The target is an archaeal phosphomevalonate dehydratase: MKAYRIYKAKTLSFIKGVITGSLMVSNEPISFYGDIDVNSGVVVNKRHDLYGRSLKDKVLLIPHSRGSTVGPYILYSLSKRGLAPKAILSCETDTLLAVGCIISDIWYVHDVPRDLLNKRYDGITVKLTADNGTVILEVHNLKGDIF

The starting binder is a nanobody, numbered sequentially along its chain: QVQLVESGGGLVQPGGSLRLSCAASGSNFSDNHMGWYRQAPGKQRELVAHISPRGRTYYADSVKGRFTISRDNAKNTVYLQMNSLKPEDTAVYYCNEEDFWSAFAALLGLEVSGSWGQGTQVTVSS

Co-folded model of the target and the binder:
């Protein structure tokens, strides 16, 4: 039997399908306008816990974003450059970010349980299954962890 | 300059189907979001369906499950397949090319500025 944890979160009702990716965990809110270099897709804020890391193709998990109308435009610019994450997972809901994700072809997942907001899950492969406004997150067991 | 030509409207009985087309010229169509809007007499123009450059779609609740938006980037054309039509769908239908800010505004339910074509009339009546 494979050991893994299942988490439940919410998404937009029209999002349906399955994605798999590497989880990128931050304990800090992210400002897409202030923290990300749009030309590289890399976190350039030296004080951020993701400093130096690329968002490209990641399943990004954050506690929440710092809201702004400019942040969604940065996500759109990243998407056009092929540098955007596959999904943004947030413990809280941000309507402006959600709309930005729709436009940018990024999955926006909200109400993610805070138990998942833990650096030990950083880099773990996750499987997201979305249907009818619900997302099932399968987080595979870490080496040596017992769920 | 951007020119948009809507076609495919007509008179149809309730439960019927129509396929609308929108041909765009003078634009970089494949990089743009496209939207179908409608305006009934005495009402504000509303977003009906939206499609991103990569094919991601959005539908107003009133048409979800009945309408399908699609695009053909080779022909610079966007389509709206309308099934199970109701009298409430009676309106002039317009398409529009949306830059990021126009798409952002439309999805938030705000007024969308831009150039509008003449539209195509859809009438659903027994």
């Amino acid at each position: 039997m494979k050991a893994y944890r299942i988490y439940k979160a919410k998404t937009l009702s029209f999002i349906k399908g399955v994605i798999t990716g590497s989880l990128m965990v931050s304990n800090e809110p992210i400002s897409f306008y202030g923290d990300i270099d749009v030309n590289s897709g890399v976190v350039v804020n030296k004080r951020h816990d993701l400093y130096g890391r690329s968002l490209k193709d990641k399943v990004l998990l954050i506690p929440h974003s710092r809201g702004s109308t400019v942040g969604p435009y940065i996500l759109y610019s990243l998407s056009k450059r092929g540098l955007a994450p596959k999904a943004i997972l947030s413990c809280e809901t941000d309507t402006l970010l959600a709309v930005g994700c729709i436009i940018s072809d990024i999955w926006y997942v909200h109400d993610v349980p805070r138990d998942l907001l833990n650096k030990r899950y950083d880099g773990i492969t996750v499987k997201l299954t979305a249907d009818n406004g619900t997302v099932i997150l399968e987080v595979h067991n870490l080496k040596g962890d017992i769920f | 300059q951007v020119q948009l030509v809507e076609s495919g409207g007509g008179l149809v009985q309730p439960g019927g189907s129509l396929r609308l087309s929108c041909a765009a010229s003078g634009s970089n169509f494949s990089d743009n979001h496209m939207g179908w809007y409608r305006q009934a007499p005495g009402k504000q123009r509303e977003l009906v369906a939206h499609i991103s450059p990569r094919g991601r779609t959005y539908y107003a609740d009133s048409v979800k499950g009945r309408f399908t938006i699609s695009r053909d980037n080779a022909k610079n054309t966007v389509y709206l397949q309308m099934n199970s039509l109701k009298p409430e769908d009676t309106a002039v239908y317009y398409c529009n090319e949306e830059d990021f800010w126009s798409a952002f505004a439309a999805l938030l339910g705000l007024e969308v500025s831009g150039s509008w074509g003449q539209g195509t009339q859809v009438t659903v009546s027994s």

All structures and outcomes here come from computed predictions, and no affinity has been measured.

## Round 1: Asp31Glu

The binder's Asp31, in CDR1, has no lasting contact with the target. Following Asp31Glu, the complex is predicted to be about as stable as before, so the starting design remains the reference, the design each new swap must beat.

Glu31 just grazes the target's Lys80, while the binder's Arg56 slips off Ile15. A longer acid near a lysine sounds useful, but no salt bridge forms.

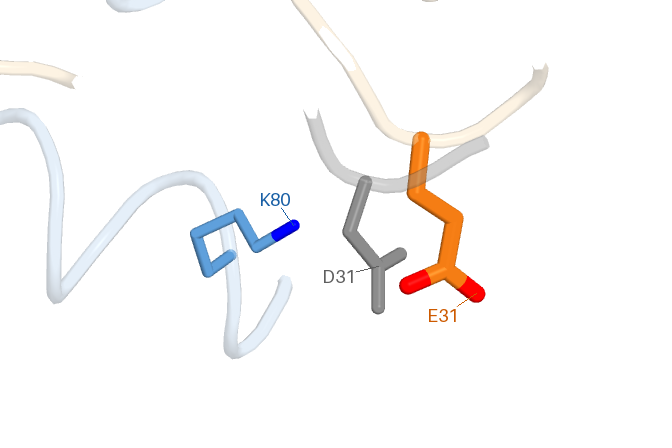
Asp31Glu beside the target's Lys80, with the old side chain gray, the new one orange and target residues blue. Here and below, any dashes link polar atoms that lie close in one sampled model; the text goes by what most predictions agree on, which may be fewer bonds.

## Round 2: Ser52Ala

Ser52, in CDR2, hydrogen-bonds to Asp105 in a target loop. Swapping it for alanine makes the nanobody a worse binder in the prediction, and the reference stays.

The variant cannot be placed on the target with confidence. Alanine is serine without the hydroxyl, which suggests that this small hydrogen bond helps anchor CDR2.

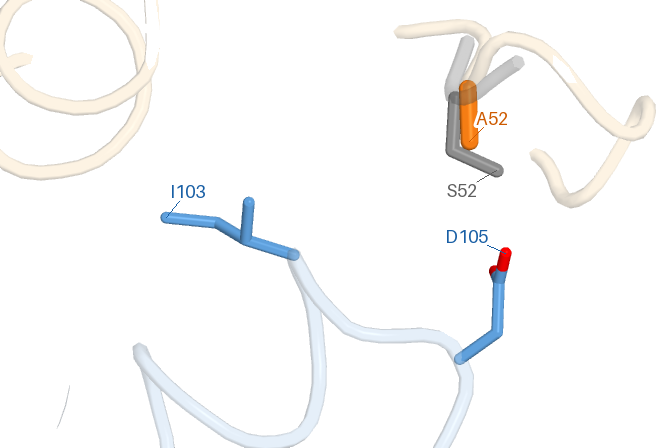
Ser52Ala with the target's Ile103 and Asp105.

## Round 3: Arg56Met

Arg56, also in CDR2, rests against the target's Ile15. One would expect the Arg56Met variant to bind more tightly than the reference, and it takes over that role.

Met56 keeps Ile15 and also reaches the target's Ile102 and Asp105. Methionine is flexible like arginine but uncharged, so it probably settles more easily between the isoleucines.

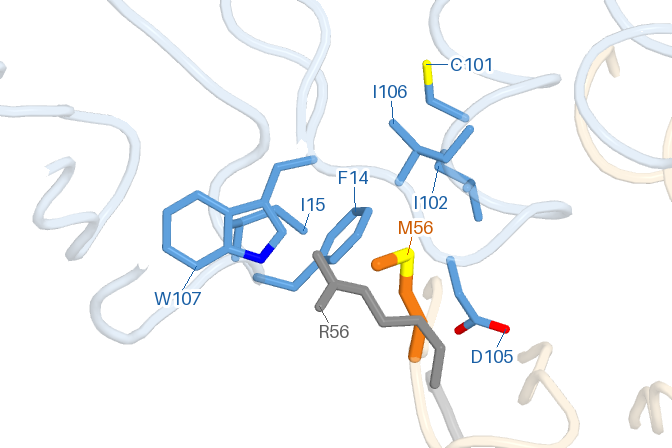
Arg56Met among the target's Phe14, Ile15, Ile102, Asp105 and Trp107.

## Round 4: Arg54Asn

In the reference, CDR2's Arg54 lies against the target's Asp105. According to the prediction, Arg54Asn makes the binder worse at holding the target, so arginine stays.

Asn54 still touches Asp105 and even adds a hydrogen bond to it. That apparently does not make up for losing a long, positively charged side chain next to an acid.

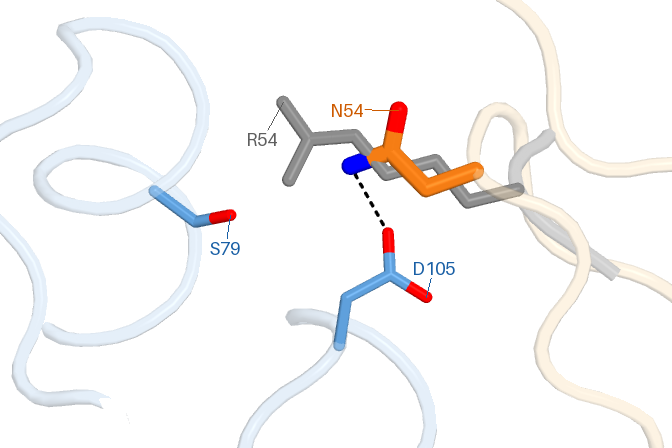
Arg54Asn with the target's Ser79 and Asp105.

## Round 5: His33Asn

His33, in CDR1, touches the target's Tyr76 and Ile103 and hydrogen-bonds to the backbone of Ile103. With His33Asn, the modelled binder holds the target far more firmly, and this becomes the reference.

Asn33 gives up Tyr76 but keeps both interactions with Ile103. Hydrogen bonds involving backbone atoms also appear between the binder's Asp31 and the target's Lys80, and between the binder's Arg54 and the target's Asp105. The smaller amide may do the ring's job while letting the neighboring loops sit more snugly.

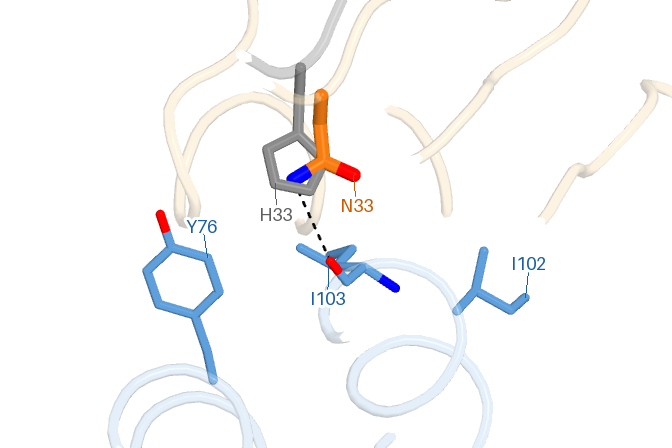
His33Asn with the target's Tyr76, Ile102 and Ile103.

## Round 6: Ala103Met

The binder's Ala103, in CDR3, sits against the target's Ile103, a helix residue that happens to share its number. In the Ala103Met mutant, predicted binding is greatly diminished, and the swap is dropped.

Met103 still touches the isoleucine, but the binder's Asn33 loses both its hydrogen bond and its packing there. A new salt bridge from Arg54 to the target's Asp105 does not compensate. The likely problem is crowding, with the longer side chain displacing a valuable neighbor.

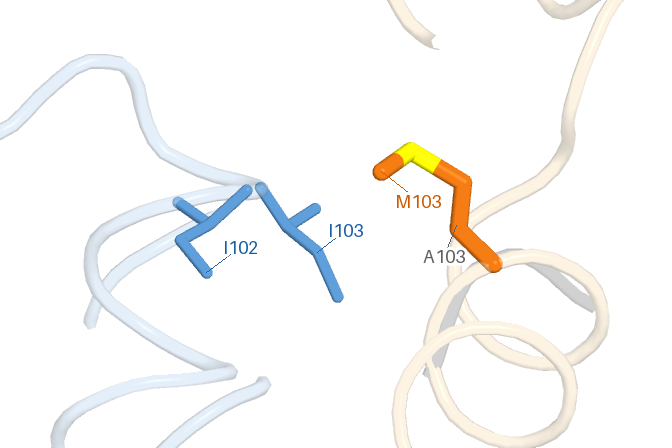
Ala103Met with the target's Ile102 and Ile103.

## Round 7: Met56Tyr + Tyr59Val + Phe104Pro + Leu108Trp

In CDR2, Met56 now touches the target's Ile102, Asp105, Ile106 and Trp107, and Tyr59 meets Phe14. In CDR3, Phe104 covers the target's Pro72, Leu96, Val99 and Ile103, while Leu108 shares Leu96 and Val99. Following these four swaps, the computed complex is far less stable, and none is kept.

No reliable binding arrangement emerges. Proline could distort CDR3, and the larger aromatics might not fit, but the blame cannot be assigned to any one swap.

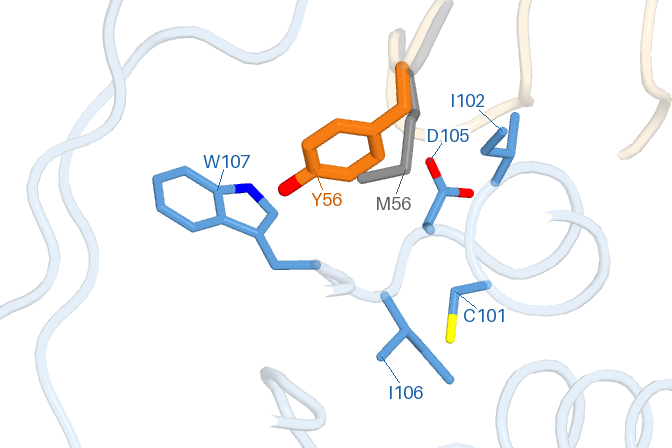
Met56Tyr, laid onto the reference's pose, with the target's Ile102, Asp105, Ile106 and Trp107.

## Round 8: Phe104Asp

Here Phe104 changes alone, where its ring lies across the target's helical residues Pro72, Leu96, Val99 and Ile103. The swap to aspartate is predicted to make the nanobody bind far worse, so phenylalanine stays.

The variant's position on the target becomes uncertain. This patch is entirely nonpolar, and a short acid would probably leave it uncovered while bringing in a charge with no partner.

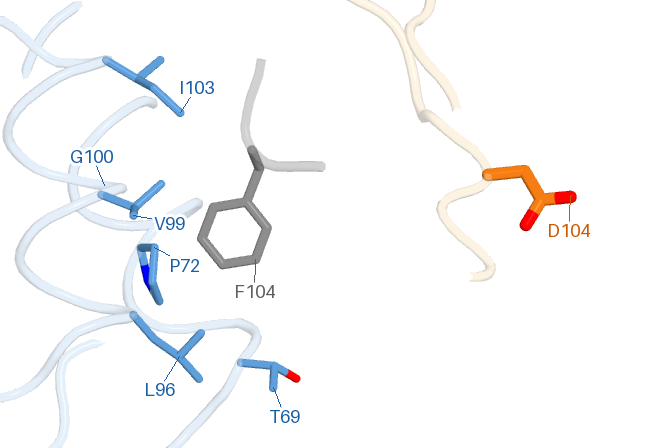
Phe104Asp, laid onto the reference's pose, with the target's Pro72, Leu96, Val99 and Ile103.

## Round 9: Asp31Glu

This swap returns in a new setting, since the binder's Asp31 now has a backbone hydrogen bond with the target's Lys80. One would expect the variant to bind about as tightly as the reference, which stays in place.

Glu31 keeps that bond, as is reasonable for an interaction that relies on the main chain. The binder's Arg54 gains a salt bridge with the target's Asp105, without evident benefit.

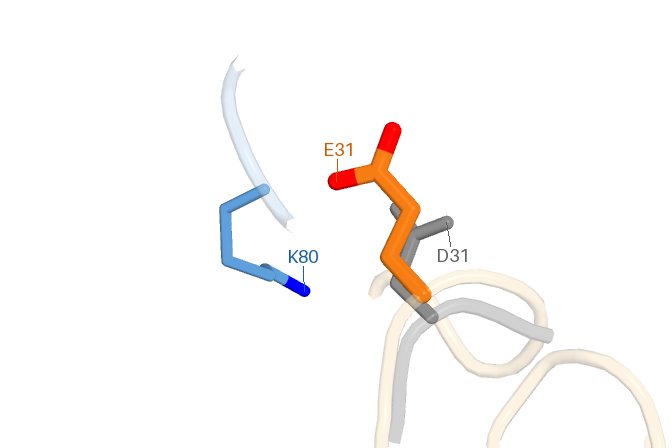
Asp31Glu next to the target's Lys80.

## Round 10: Phe100Met

Phe100, in CDR3, nestles among the target's Pro72, Tyr73, Tyr76 and Ile103. According to the prediction, Phe100Met leaves the binder far worse at holding the target, and it is not carried forward.

Met100 touches the same residues. Elsewhere, the binder's Leu107 loses the target's Ile103, and Arg54 gains a hydrogen bond to the backbone of Asp105. These shifts hardly explain so large a drop. A flat, rigid ring may simply fit beside the tyrosines better than a flexible chain does.

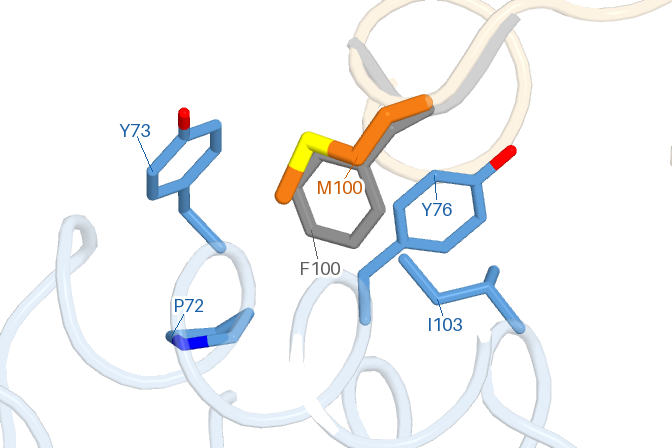
Phe100Met with the target's Pro72, Tyr73, Tyr76 and Ile103.

## Round 11: Asp31Asn + Ser52Thr + Arg54Phe + Tyr58Asn

The binder's Asp31 bonds to the target's Lys80, Ser52 and Arg54 both engage Asp105, and Tyr58 leans on Phe14 and Ile102. With all four swapped, the binder is predicted to hold the target far less firmly, and the reference is unchanged.

The model finds no convincing placement. Disturbing the partners of Asp105 could be responsible, in line with rounds 2 and 4, but so could losing the Tyr58 ring.

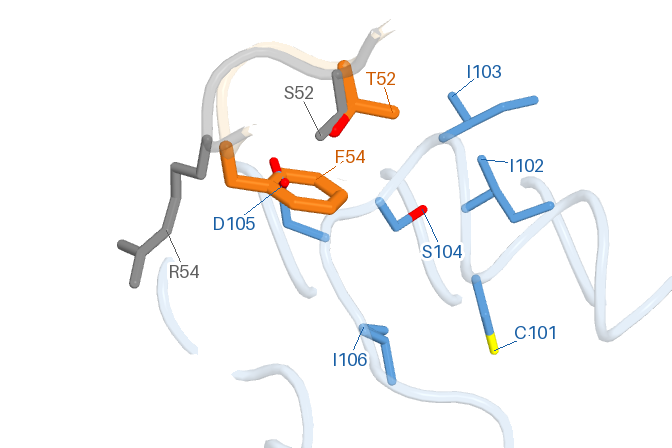
Arg54Phe and Ser52Thr, laid onto the reference's pose, with the target's Cys101 through Ile106.

## Round 12: Asp31Glu + Arg54Lys + Ala105Lys + Gly114Leu

The binder's Asp31 has its backbone hydrogen bond with the target's Lys80, and Arg54 has one with Asp105, which it also rests against. Ala105 and Gly114, in CDR3, make no regular contact with the target. In this mutant, predicted binding is enhanced, and all four swaps enter the reference.

Glu31 and Lys54 preserve the old interactions, Lys105 and Leu114 still have no stable hold on the target, and the binder's Leu107 loses Ile103. The contacts do not explain the gain. Asp31Glu was neutral alone and the other swaps are not tested separately, so none can take the credit. Lysine does retain the positive charge that asparagine removed at position 54.

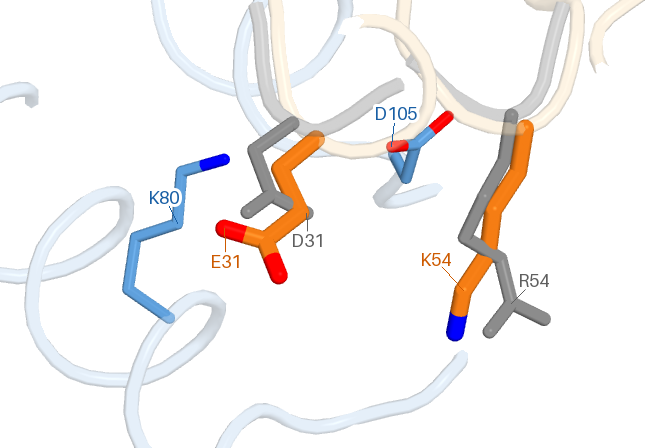
Arg54Lys and Asp31Glu with the target's Lys80 and Asp105.

## Round 13: Lys54Tyr + Gly55Tyr + Trp101Val + Ala103Gly

In CDR2, Lys54 engages the target's Asp105 and Gly55 brushes it. In CDR3, Trp101 lies against the target's Tyr73, and Ala103 against Ile103. Following these swaps, the predicted complex is far less stable, and all are discarded.

There is no trustworthy pose to inspect. The set adds bulk and removes a charge near Asp105 while thinning the nonpolar face of CDR3, and any of these could contribute.

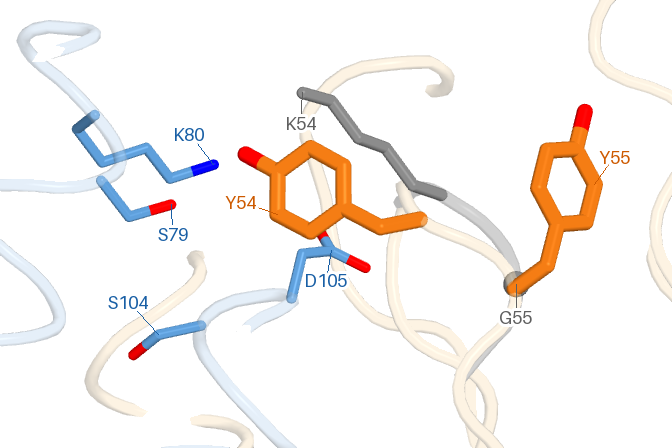
Lys54Tyr and Gly55Tyr, laid onto the reference's pose, with the target's Ser79, Lys80, Ser104 and Asp105.

## Round 14: Ser52Lys + Thr57Ser + Tyr59Thr + Phe100Tyr

The binder's Ser52 bonds to the target's Asp105, Thr57 skims Ser13, Phe14 and Ile102, and Tyr59 touches Phe14. Phe100 sits among Pro72, Tyr73, Tyr76 and Ile103. Together, the swaps make the nanobody a far worse binder in the model, so the reference stands.

Again the placement is uncertain. Lysine may be too long for the serine's spot, despite the acid nearby. With so much changed, we cannot tell whether tyrosine alone would be tolerated at position 100.

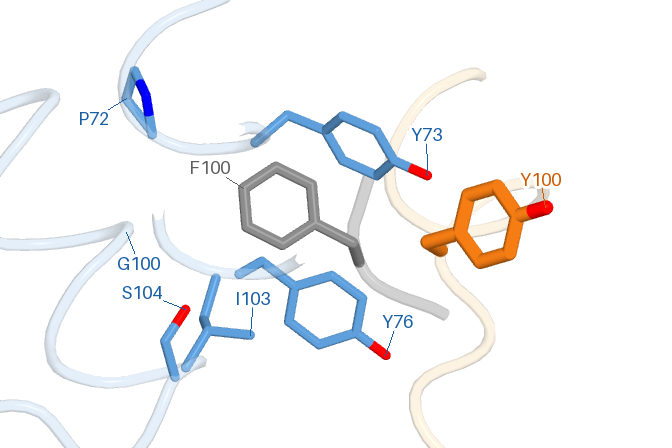
Phe100Tyr, laid onto the reference's pose, with the target's Pro72, Tyr73, Tyr76 and Ile103.

## Round 15: Phe100Gly

This swap removes the binder's Phe100 side chain from its place among the target's Pro72, Tyr73, Tyr76 and Ile103. One would expect the variant to bind far more weakly than the reference, and it is set aside.

Gly100 makes only glancing contact with Tyr76 and Ile103. The binder's Asn33 also stops nestling against Ile103, Tyr58 leaves Ile102, and Tyr59 leaves Phe14. The ring seems to help seat the whole nanobody, beyond filling its own site.

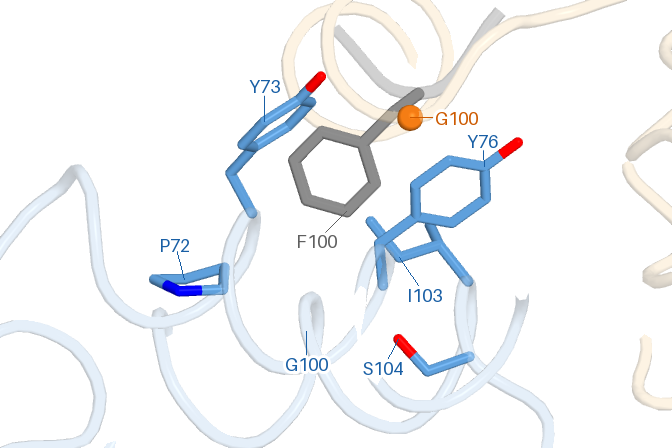
Phe100Gly with the target's Pro72, Tyr73, Tyr76 and Ile103.

## Round 16: Tyr59Phe

Tyr59, in CDR2, rests on Phe14 in a target loop. According to the prediction, Tyr59Phe makes the binder no better or worse at holding the target, so tyrosine stays.

Phe59 keeps the Phe14 contact, although the binder's Met56 loses Ile15. The hydroxyl appears dispensable, since either ring can meet the target's phenylalanine.

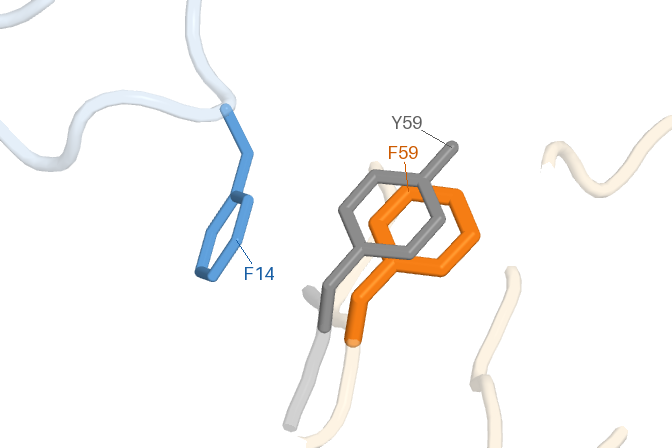
Tyr59Phe beside the target's Phe14.

## The design and its interface

The best design overall comes from round 12: QVQLVESGGGLVQPGGSLRLSCAASGSNFSENNMGWYRQAPGKQRELVAHISPKGMTYYADSVKGRFTISRDNAKNTVYLQMNSLKPEDTAVYYCNEEDFWSAFKALLGLEVSLSWGQGTQVTVSS

It carries Asp31Glu + His33Asn + Arg54Lys + Arg56Met + Ala105Lys + Gly114Leu. It is predicted to bind far better than the starting nanobody, with a confidently modelled interface.

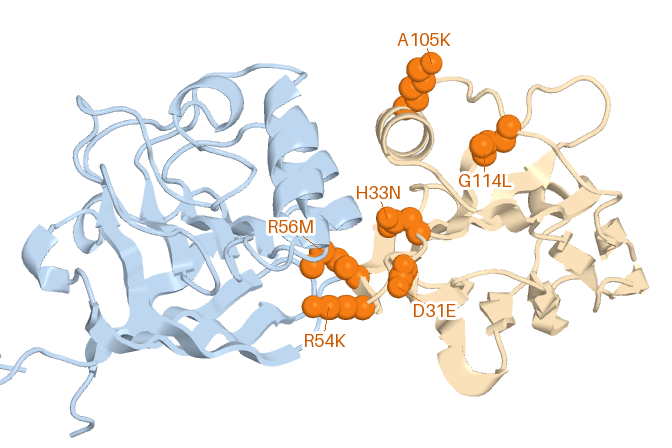
The final complex, with the target pale blue, the binder pale orange and side chains that differ from the start as orange spheres.

The predictions favor a nonpolar CDR3 face against the target's helices. Phenylalanine suits position 100, beside the target's Pro72, Tyr73 and Tyr76, and position 104, over Leu96, Val99 and Ile103. The binder's Trp101, Leu107 and Leu108 complete this face, though none is tested alone. Around the target's Ile103, compact residues do best: alanine at binder position 103, and asparagine at 33 to bond with the target's backbone.

In CDR2, the predictions favor serine at 52 and a long, positive side chain at 54, both facing the target's Asp105. Methionine at 56 suits the largely nonpolar surface of Ile15, Ile102, Ile106 and Trp107. Position 59 accepts tyrosine or phenylalanine, and position 31 either acid.

The changes they disfavor are removing the ring at 100, putting an acid at 104, adding bulk at 103, and stripping away the hydroxyl at 52 or the charge at 54. An extra hydrogen bond or salt bridge does not appear to repay those losses.